# Shaping a nanobody against a Marinilabiliaceae polyketide cyclase family protein

The target is a Marinilabiliaceae protein of the polyketide cyclase / dehydrase and lipid transport family, and the sequence here may be just one domain of it.

Target sequence: MTRFESEIKDVNQPASAIYQVLSNFDNFDHLLPEDKISNWQSFGDSCRFEVVGLGQFGLKIVNKDADKMVKYTADGSVPFNFFLWVQLKEIDSSTTKIKVTLDADLNPMLKMVASGPLKKFVGLLAEAIASHTY

The site combines a largely hydrophobic helical stretch, from M109 to L124, with strand and loop residues around E34, V51 to F57, and S77 to F80. The binder is a 116-residue nanobody with three binding loops, CDR1 to CDR3. Numbering runs sequentially along each chain rather than following an antibody scheme.

Starting nanobody: EVQLVESGGGQVETGGSLRLSCQASGSLSSFFIRAWFRQRPGKEREFVATIFGGGSLITYGSSVKGRFTISRDNAKSTVYLQMNSLKPEDTAVYYCYALDLDGDSWGQGTQVTVSS

Folding the sequences together gives this model.
């Protein structure tokens, strides 16, 4: 597995507020940019959506640790296997630090091609979580 | 089955410019990843540039950053590599690469020769 990590981000929310959004796709209130994601469908622990220019994707939750972590993987066909998770560390009642991590099963050639885009994606997701309106 | 066809290679003087094109045929007009690789004489194939799906995520190899630009034209199912400020070290066979759900595909390559 090849690992990509975001910068640690400060979120002006308690960990429970962030966890409630991340742990149930019904609560994914436009977390990802609307100009890149369409046809959002949530089924609680799984979702489907369209990435503009790429096609239909899905995620499912594979691990929850209340107020500390949520872990996702692909729901449906994908070009490579992956796990994506968000770690939360509440600093005080109004501030939480988060880090987004992606483990992707990349062969050497795919690692050369996809590493740049995947590193940027992980950073963008962390920024989206930090800037989301809770 | 997907075919990738490169064009635009040739010979150019140091400091010159070339534009490579890679057209996809068949059912793969939209890919998760489109990329350029190159193989310099006596070297292993190396990464040059990647454009992800919708064009919002682009990455370059360190040796070409600032000089090369990858772009796409969805209407033509084509990806381009604009190569500026060319150096003799850029002499290589350039390969187009694409990845979708069915796997990866490679073009046959196009020769770029940069004379000193």

Every structure and binding outcome here comes from computation, with no experimental measurement behind it. A script chooses the changes, and each variant is compared with the parent sequence, the best design so far. The starting nanobody has no reliable docking position, so its residues begin without known contacts.

## 1. Positions 57 and 99

The binder changes L to D at position 57 in CDR2 and L to M at position 99 in CDR3. True or false: this makes it a weaker predicted binder.

Result: True, it is predicted to become weaker. One change trades a greasy side chain for a charge, but the variant has no dependable pose to show whether that matters.

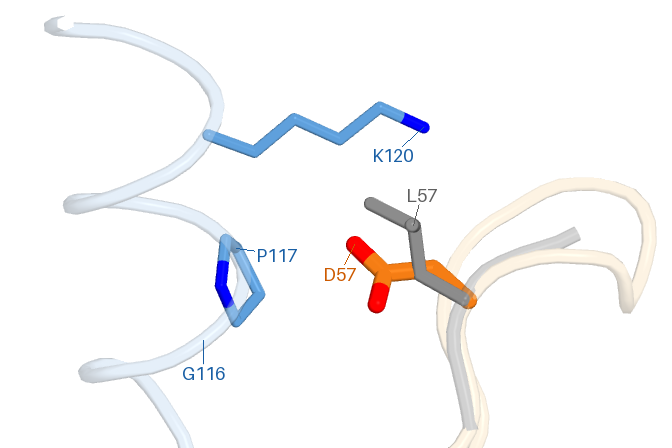
L to D at position 57 near target G116, P117 and K120, with the old binder laid onto the new pose; old side chains are gray, new ones orange and target residues blue. Each close-up shows one of several predicted models, with close polar atoms joined by dashes; the text counts only contacts that most of the models share.

## 2. Positions 57 and 97

The starting sequence now takes L to W at position 57 and Y to L at position 97 in CDR3. Would these changes strengthen the modelled grip?

Result: No, the predicted grip weakens. An aromatic side chain is added in one loop and removed from another, and the placement stays too uncertain to blame either.

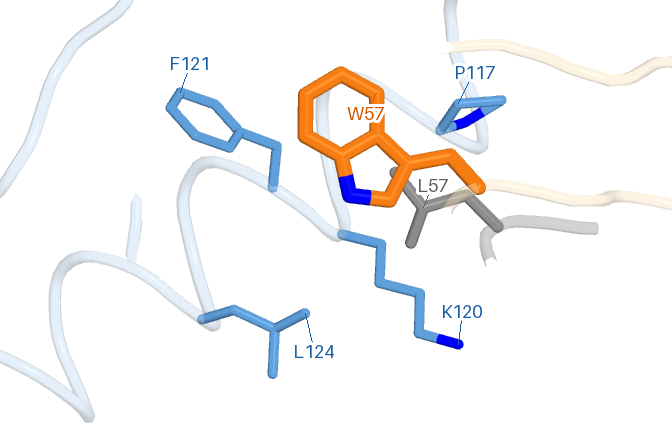
L to W at position 57, with target P117, K120, F121 and L124.

## 3. Positions 32 and 59

Next come F to A at position 32 in CDR1 and T to P at position 59 in CDR2. True or false: this variant is expected to bind less tightly than the parent sequence.

Result: True, it is expected to bind less tightly. Alanine gives up hydrophobic surface and proline restricts the backbone, though no trustworthy contacts confirm either explanation.

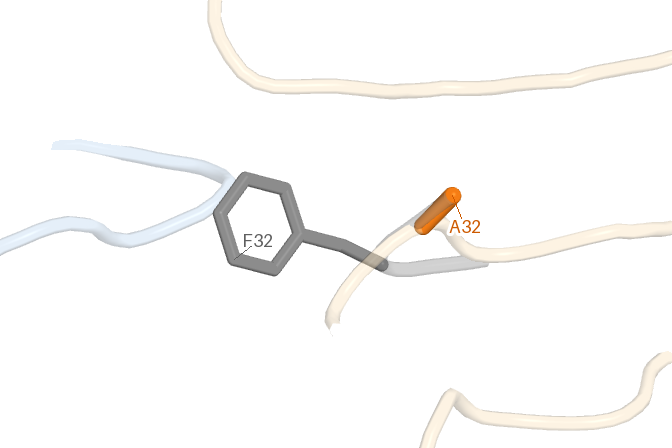
F to A at position 32, old binder laid onto the new pose, with no target residue close enough to draw.

## 4. Positions 32 and 53

The binder takes F to E at position 32 and G to S at position 53 in CDR2. Is predicted binding lower or higher?

Result: Lower, in the model. The pose remains unresolved, although this second setback without F32 hints that its ring is useful.

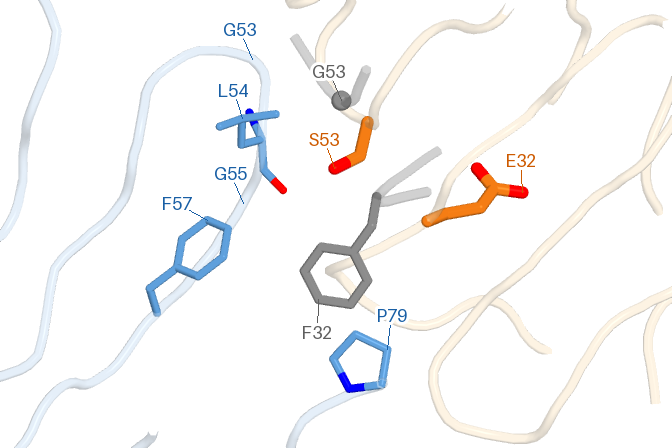
F to E at position 32 and G to S at position 53, with target G53, L54, F57 and P79.

## 5. Positions 35 and 50

This variant carries A to E at position 35 in CDR1 and T to M at position 50 in CDR2. Do they weaken the computed interaction?

Result: Yes, the computed interaction weakens. Both side chains grow and one gains a charge, but without a settled pose any crowding is conjecture.

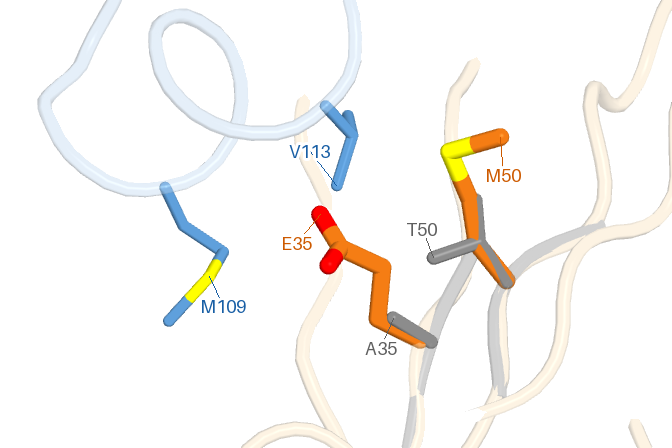
A to E at position 35 and T to M at position 50 near target M109 and V113, old binder laid onto the new pose.

## 6. Positions 50 and 56

Both changes lie in CDR2: T to F at position 50 and S to E at position 56. Do they compromise predicted binding relative to the parent sequence?

Result: Yes, predicted binding suffers. Again a larger residue at 50 arrives with an acid, and no reliable placement separates their effects.

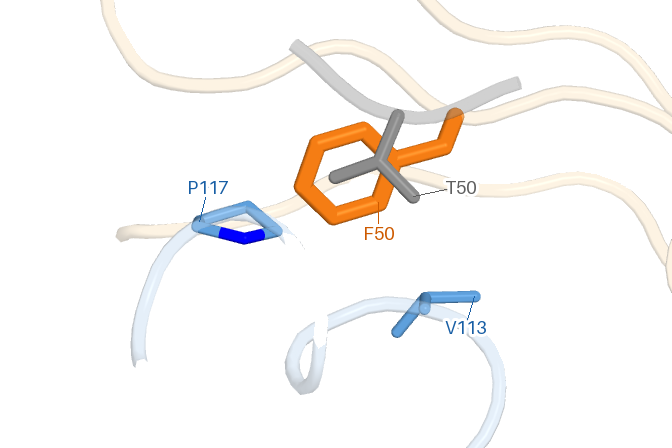
T to F at position 50, with target V113 and P117.

## 7. Positions 50 and 101

The binder changes T to I at position 50 and L to K at position 101 in CDR3. True or false: its predicted binding becomes weaker.

Result: True, the prediction is weaker, and docking is still uncertain. Isoleucine keeps threonine's branching but lacks its hydroxyl, a loss shared by all three replacements at 50 so far.

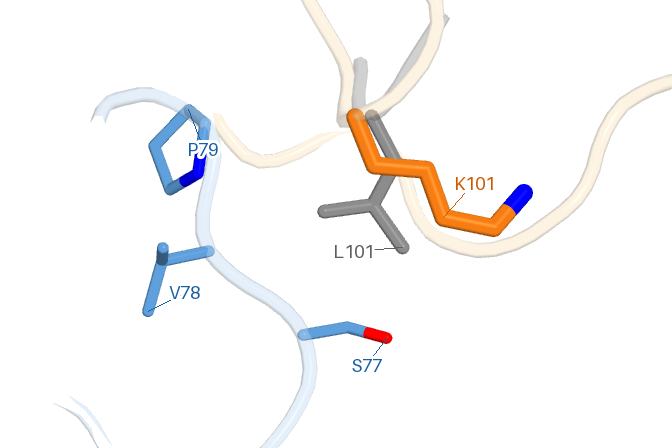
L to K at position 101 near target S77, V78 and P79, old binder laid onto the new pose.

## 8. Positions 52 and 101

Here the changes are F to Y at position 52 in CDR2 and L to I at position 101. Would they strengthen the predicted grip?

Result: No, predicted binding stays roughly where it was. Both are chemically conservative, and the nanobody still finds no definite position. The parent sequence remains the starting design.

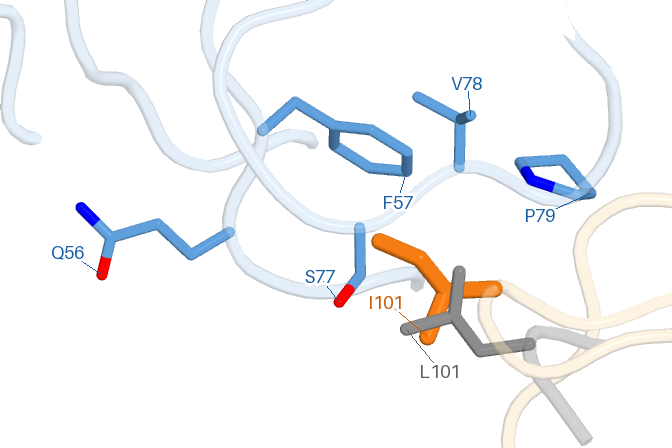
L to I at position 101, with target Q56, F57, S77, V78 and P79.

## 9. Positions 52 and 101

The same sites take F to M at position 52 and L to R at position 101. True or false: this variant is expected to bind less tightly than the parent sequence.

Result: False; it is predicted to bind far more tightly, and a credible pose emerges. Binder M52 rests against target P117 and L118. Binder R101 hydrogen-bonds to the backbone of target Q56 and lies against S77 and V78.

Flexible methionine may fit the helix better than a rigid ring, while arginine offers both reach and hydrogen-bond donors. Neither change is tested alone, so they share the credit. Both carry forward into the new parent sequence.

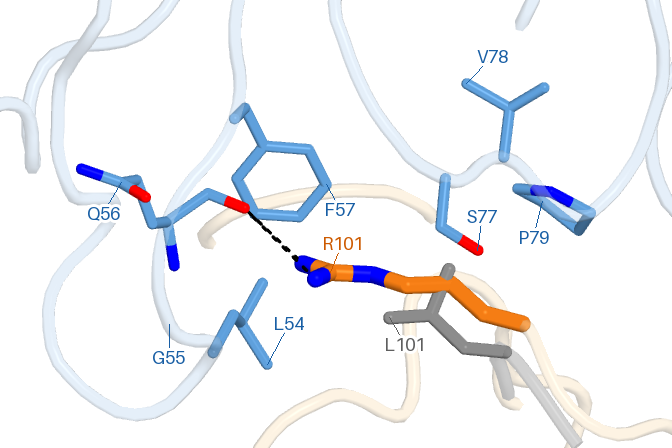
L to R at position 101, with target L54, Q56, F57, S77, V78 and P79.

## 10. Positions 30 and 57

The changes are S to N at position 30 in CDR1 and L to V at position 57. Binder S30 only grazes target L54, while binder L57 nestles against target P117, K120 and F121. Is modelled binding lower or higher?

Result: Much lower in the model, and the pose becomes unreliable. Valine may be too short for the patch leucine covers. Variants with aspartate or tryptophan here also fare worse, consistent with a preference for leucine's size and shape.

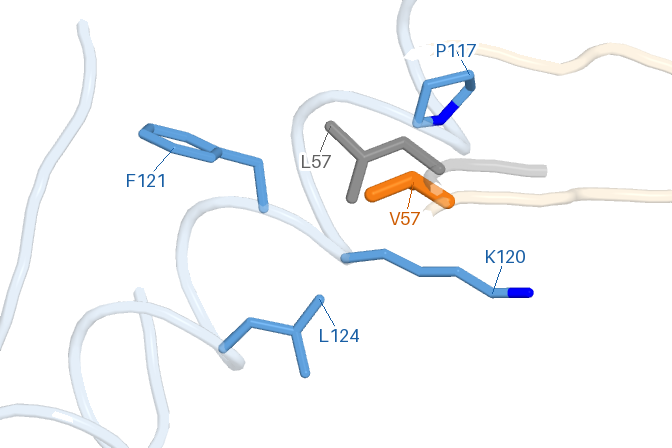
L to V at position 57, with target P117, K120, F121 and L124.

## 11. Positions 54 and 101

The binder takes G to F at position 54 in CDR2 and R to S at position 101. Its G54 backbone hydrogen-bonds to target E34, while R101 bonds to target Q56 and touches S77 and V78. Do the changes weaken the predicted interaction?

Result: Yes, the predicted interaction weakens sharply. Binder F54 meets target K36 and V51, and S101 still touches S77 and V78, but both hydrogen bonds disappear. The new packing apparently cannot replace them.

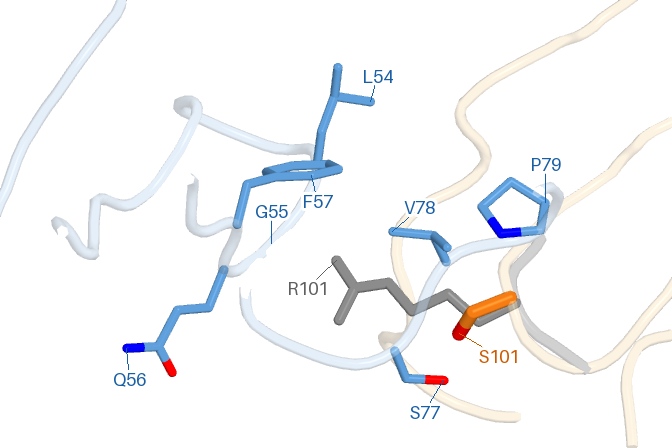
R to S at position 101, with target L54, Q56, F57, S77, V78 and P79.

## 12. Positions 33 and 50

This variant has I to Y at position 33 in CDR1 and T to L at position 50. Binder I33 contacts target V113 and A114; T50 hydrogen-bonds to the V113 backbone and presses against V113 and P117. Is predicted binding compromised?

Result: Yes, severely, and the model no longer places the binder reliably. Tyrosine may crowd the helix, and leucine cannot supply threonine's hydroxyl. Every variant replacing T50 does worse, though each carries a second change.

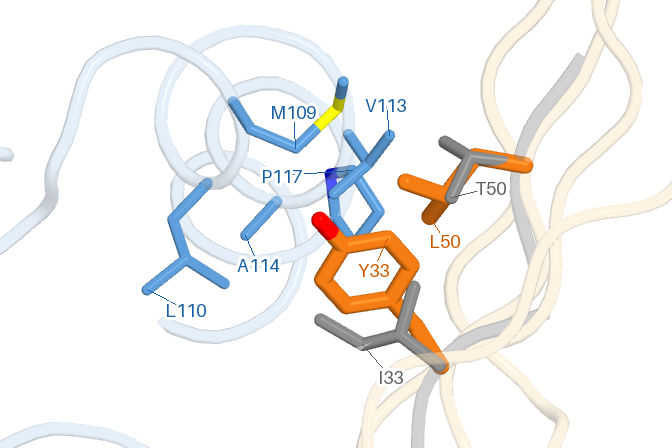
I to Y at position 33 and T to L at position 50 near target M109, V113, A114 and P117, variant laid onto the parent's pose.

## 13. Positions 31 and 59

Next are F to M at position 31 in CDR1 and T to Q at position 59. Binder F31 brushes target L54, and T59 sits against target G116. True or false: the result is a weaker predicted binder.

Result: True, it is predicted to be far weaker, with no stable placement. Glycine lets a partner approach the helix closely, which may suit compact threonine better than glutamine. The change at 31 could also contribute.

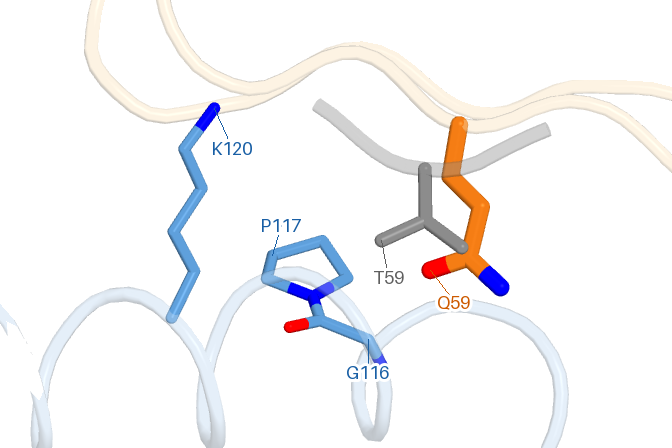
T to Q at position 59, with target G116, P117 and K120.

## 14. Positions 29 and 54

The changes are S to P at position 29 in CDR1 and G to L at position 54. Binder S29 has no consistent partner, and G54 holds the backbone bond to target E34. Would they strengthen the computed grip?

Result: No, the computed grip weakens. Binder P29 also lacks a regular contact. Binder L54 touches target K36, V51 and L54, but the E34 bond goes, as does packing between framework N74 and target L54. Both bulky replacements at 54 lose that bond, suggesting that glycine permits the necessary backbone shape.

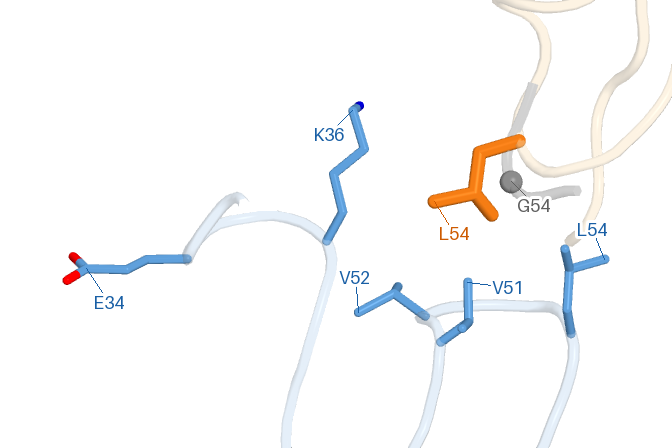
G to L at position 54, with target E34, K36, V51, V52 and L54.

## 15. Positions 30 and 31

The binder takes S to N at position 30 and F to P at position 31. Both old residues only skim target L54. True or false: this variant is expected to bind less tightly than the parent sequence.

Result: False; it is expected to bind more tightly. Binder N30 now packs against target L54, while P31 still just brushes it. Framework F37 gains contact with target M109, and R101 adds a hydrogen bond to the target L54 backbone. Binder I33 loses target A114, and N74 stops packing against target G53 and L54.

Proline may stiffen CDR1 and help reseat the binder, though its effect is not isolated. N30 also appears in variant 10, so that setback more plausibly reflects valine at 57. N30 and P31 both join the parent sequence.

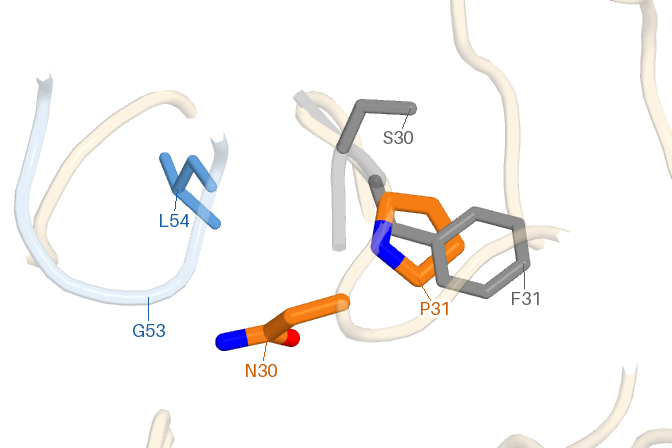
S to N at position 30 and F to P at position 31 near target G53 and L54, old binder laid onto the new pose.

## 16. Positions 32 and 58

The changes are F to D at position 32 and I to T at position 58 in CDR2. Binder F32 leans on target F57, and the I58 backbone hydrogen-bonds to target K120. Is predicted binding lower or higher?

Result: Far lower, by the prediction. Binder T58 keeps the K120 bond, but D32 contacts target L54 instead of F57. Binder G54 loses its E34 bond, and R101 loses its bond to target L54 and its packing on F57.

New contacts, from binder M52 to target A114, T59 to P117 and N74 to G53, do not compensate. Putting a charge in place of an aromatic contact is the likely problem.

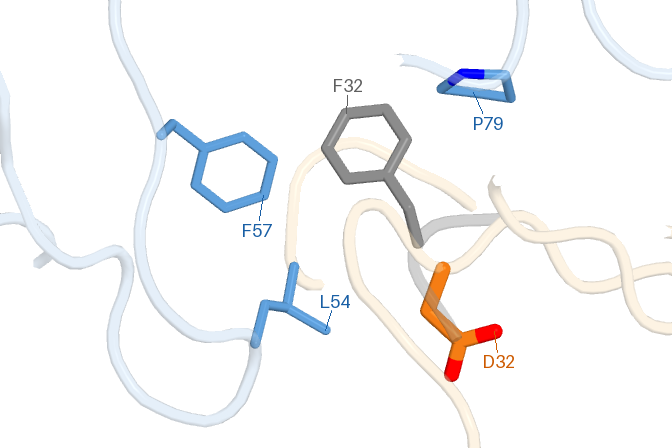
F to D at position 32, with target L54, F57 and P79.

## 17. Positions 32 and 100

F to D at position 32 is now paired with D to T at position 100 in CDR3. Binder F32 contacts target F57, and D100 makes glancing contact with target P79. Do these changes weaken the modelled interaction?

Result: Yes, the modelled interaction weakens greatly, and the pose becomes uncertain. All four variants lacking F32 fare worse, supporting a role for its ring.

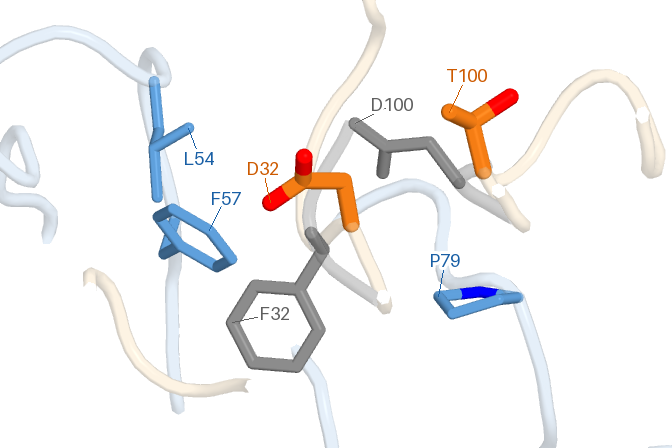
F to D at position 32 and D to T at position 100, with target L54, F57 and P79.

## What this target wants from a binder

The best design is variant 15, carrying N30, P31, M52 and R101. It has a confidently modelled interface and is predicted to bind far better than the starting nanobody.

Final sequence: EVQLVESGGGQVETGGSLRLSCQASGSLSNPFIRAWFRQRPGKEREFVATIMGGGSLITYGSSVKGRFTISRDNAKSTVYLQMNSLKPEDTAVYYCYALDRDGDSWGQGTQVTVSS

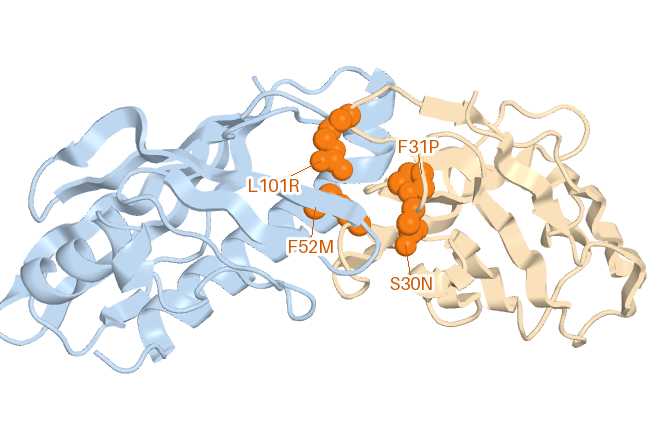
The final complex, target in pale blue and binder in pale orange, with side chains that differ from the start as orange spheres.

The predictions favor close hydrophobic coverage of the target's helical stretch. Binder M52 covers P117 and L118, and L57 covers P117, K120 and F121. Binder I33, A35, Y97 and L99, with framework F37, F47 and W106, cover the patch formed by target M109, L110, M112 and V113. Compact threonines suit the closest approaches, with T50 bonding to the V113 backbone and T59 resting on G116.

Along the strands and loops, the predictions favor an aromatic residue at binder position 32 against target F57, and N30 paired with P31 beside target L54. Arginine at 101 reaches the backbones of target L54 and Q56 while packing against F57 and S77 to P79. Further hydrogen bonds join binder G54 to target E34, I58 to K120, and N74 to the V52 backbone.

The predictions argue against acids or alanine at 32, bulk at 33 or 54, losing the hydroxyl at 50, and replacing L57, T59 or R101. Since every variant pairs two changes, these preferences are inferences, best supported where several variants agree.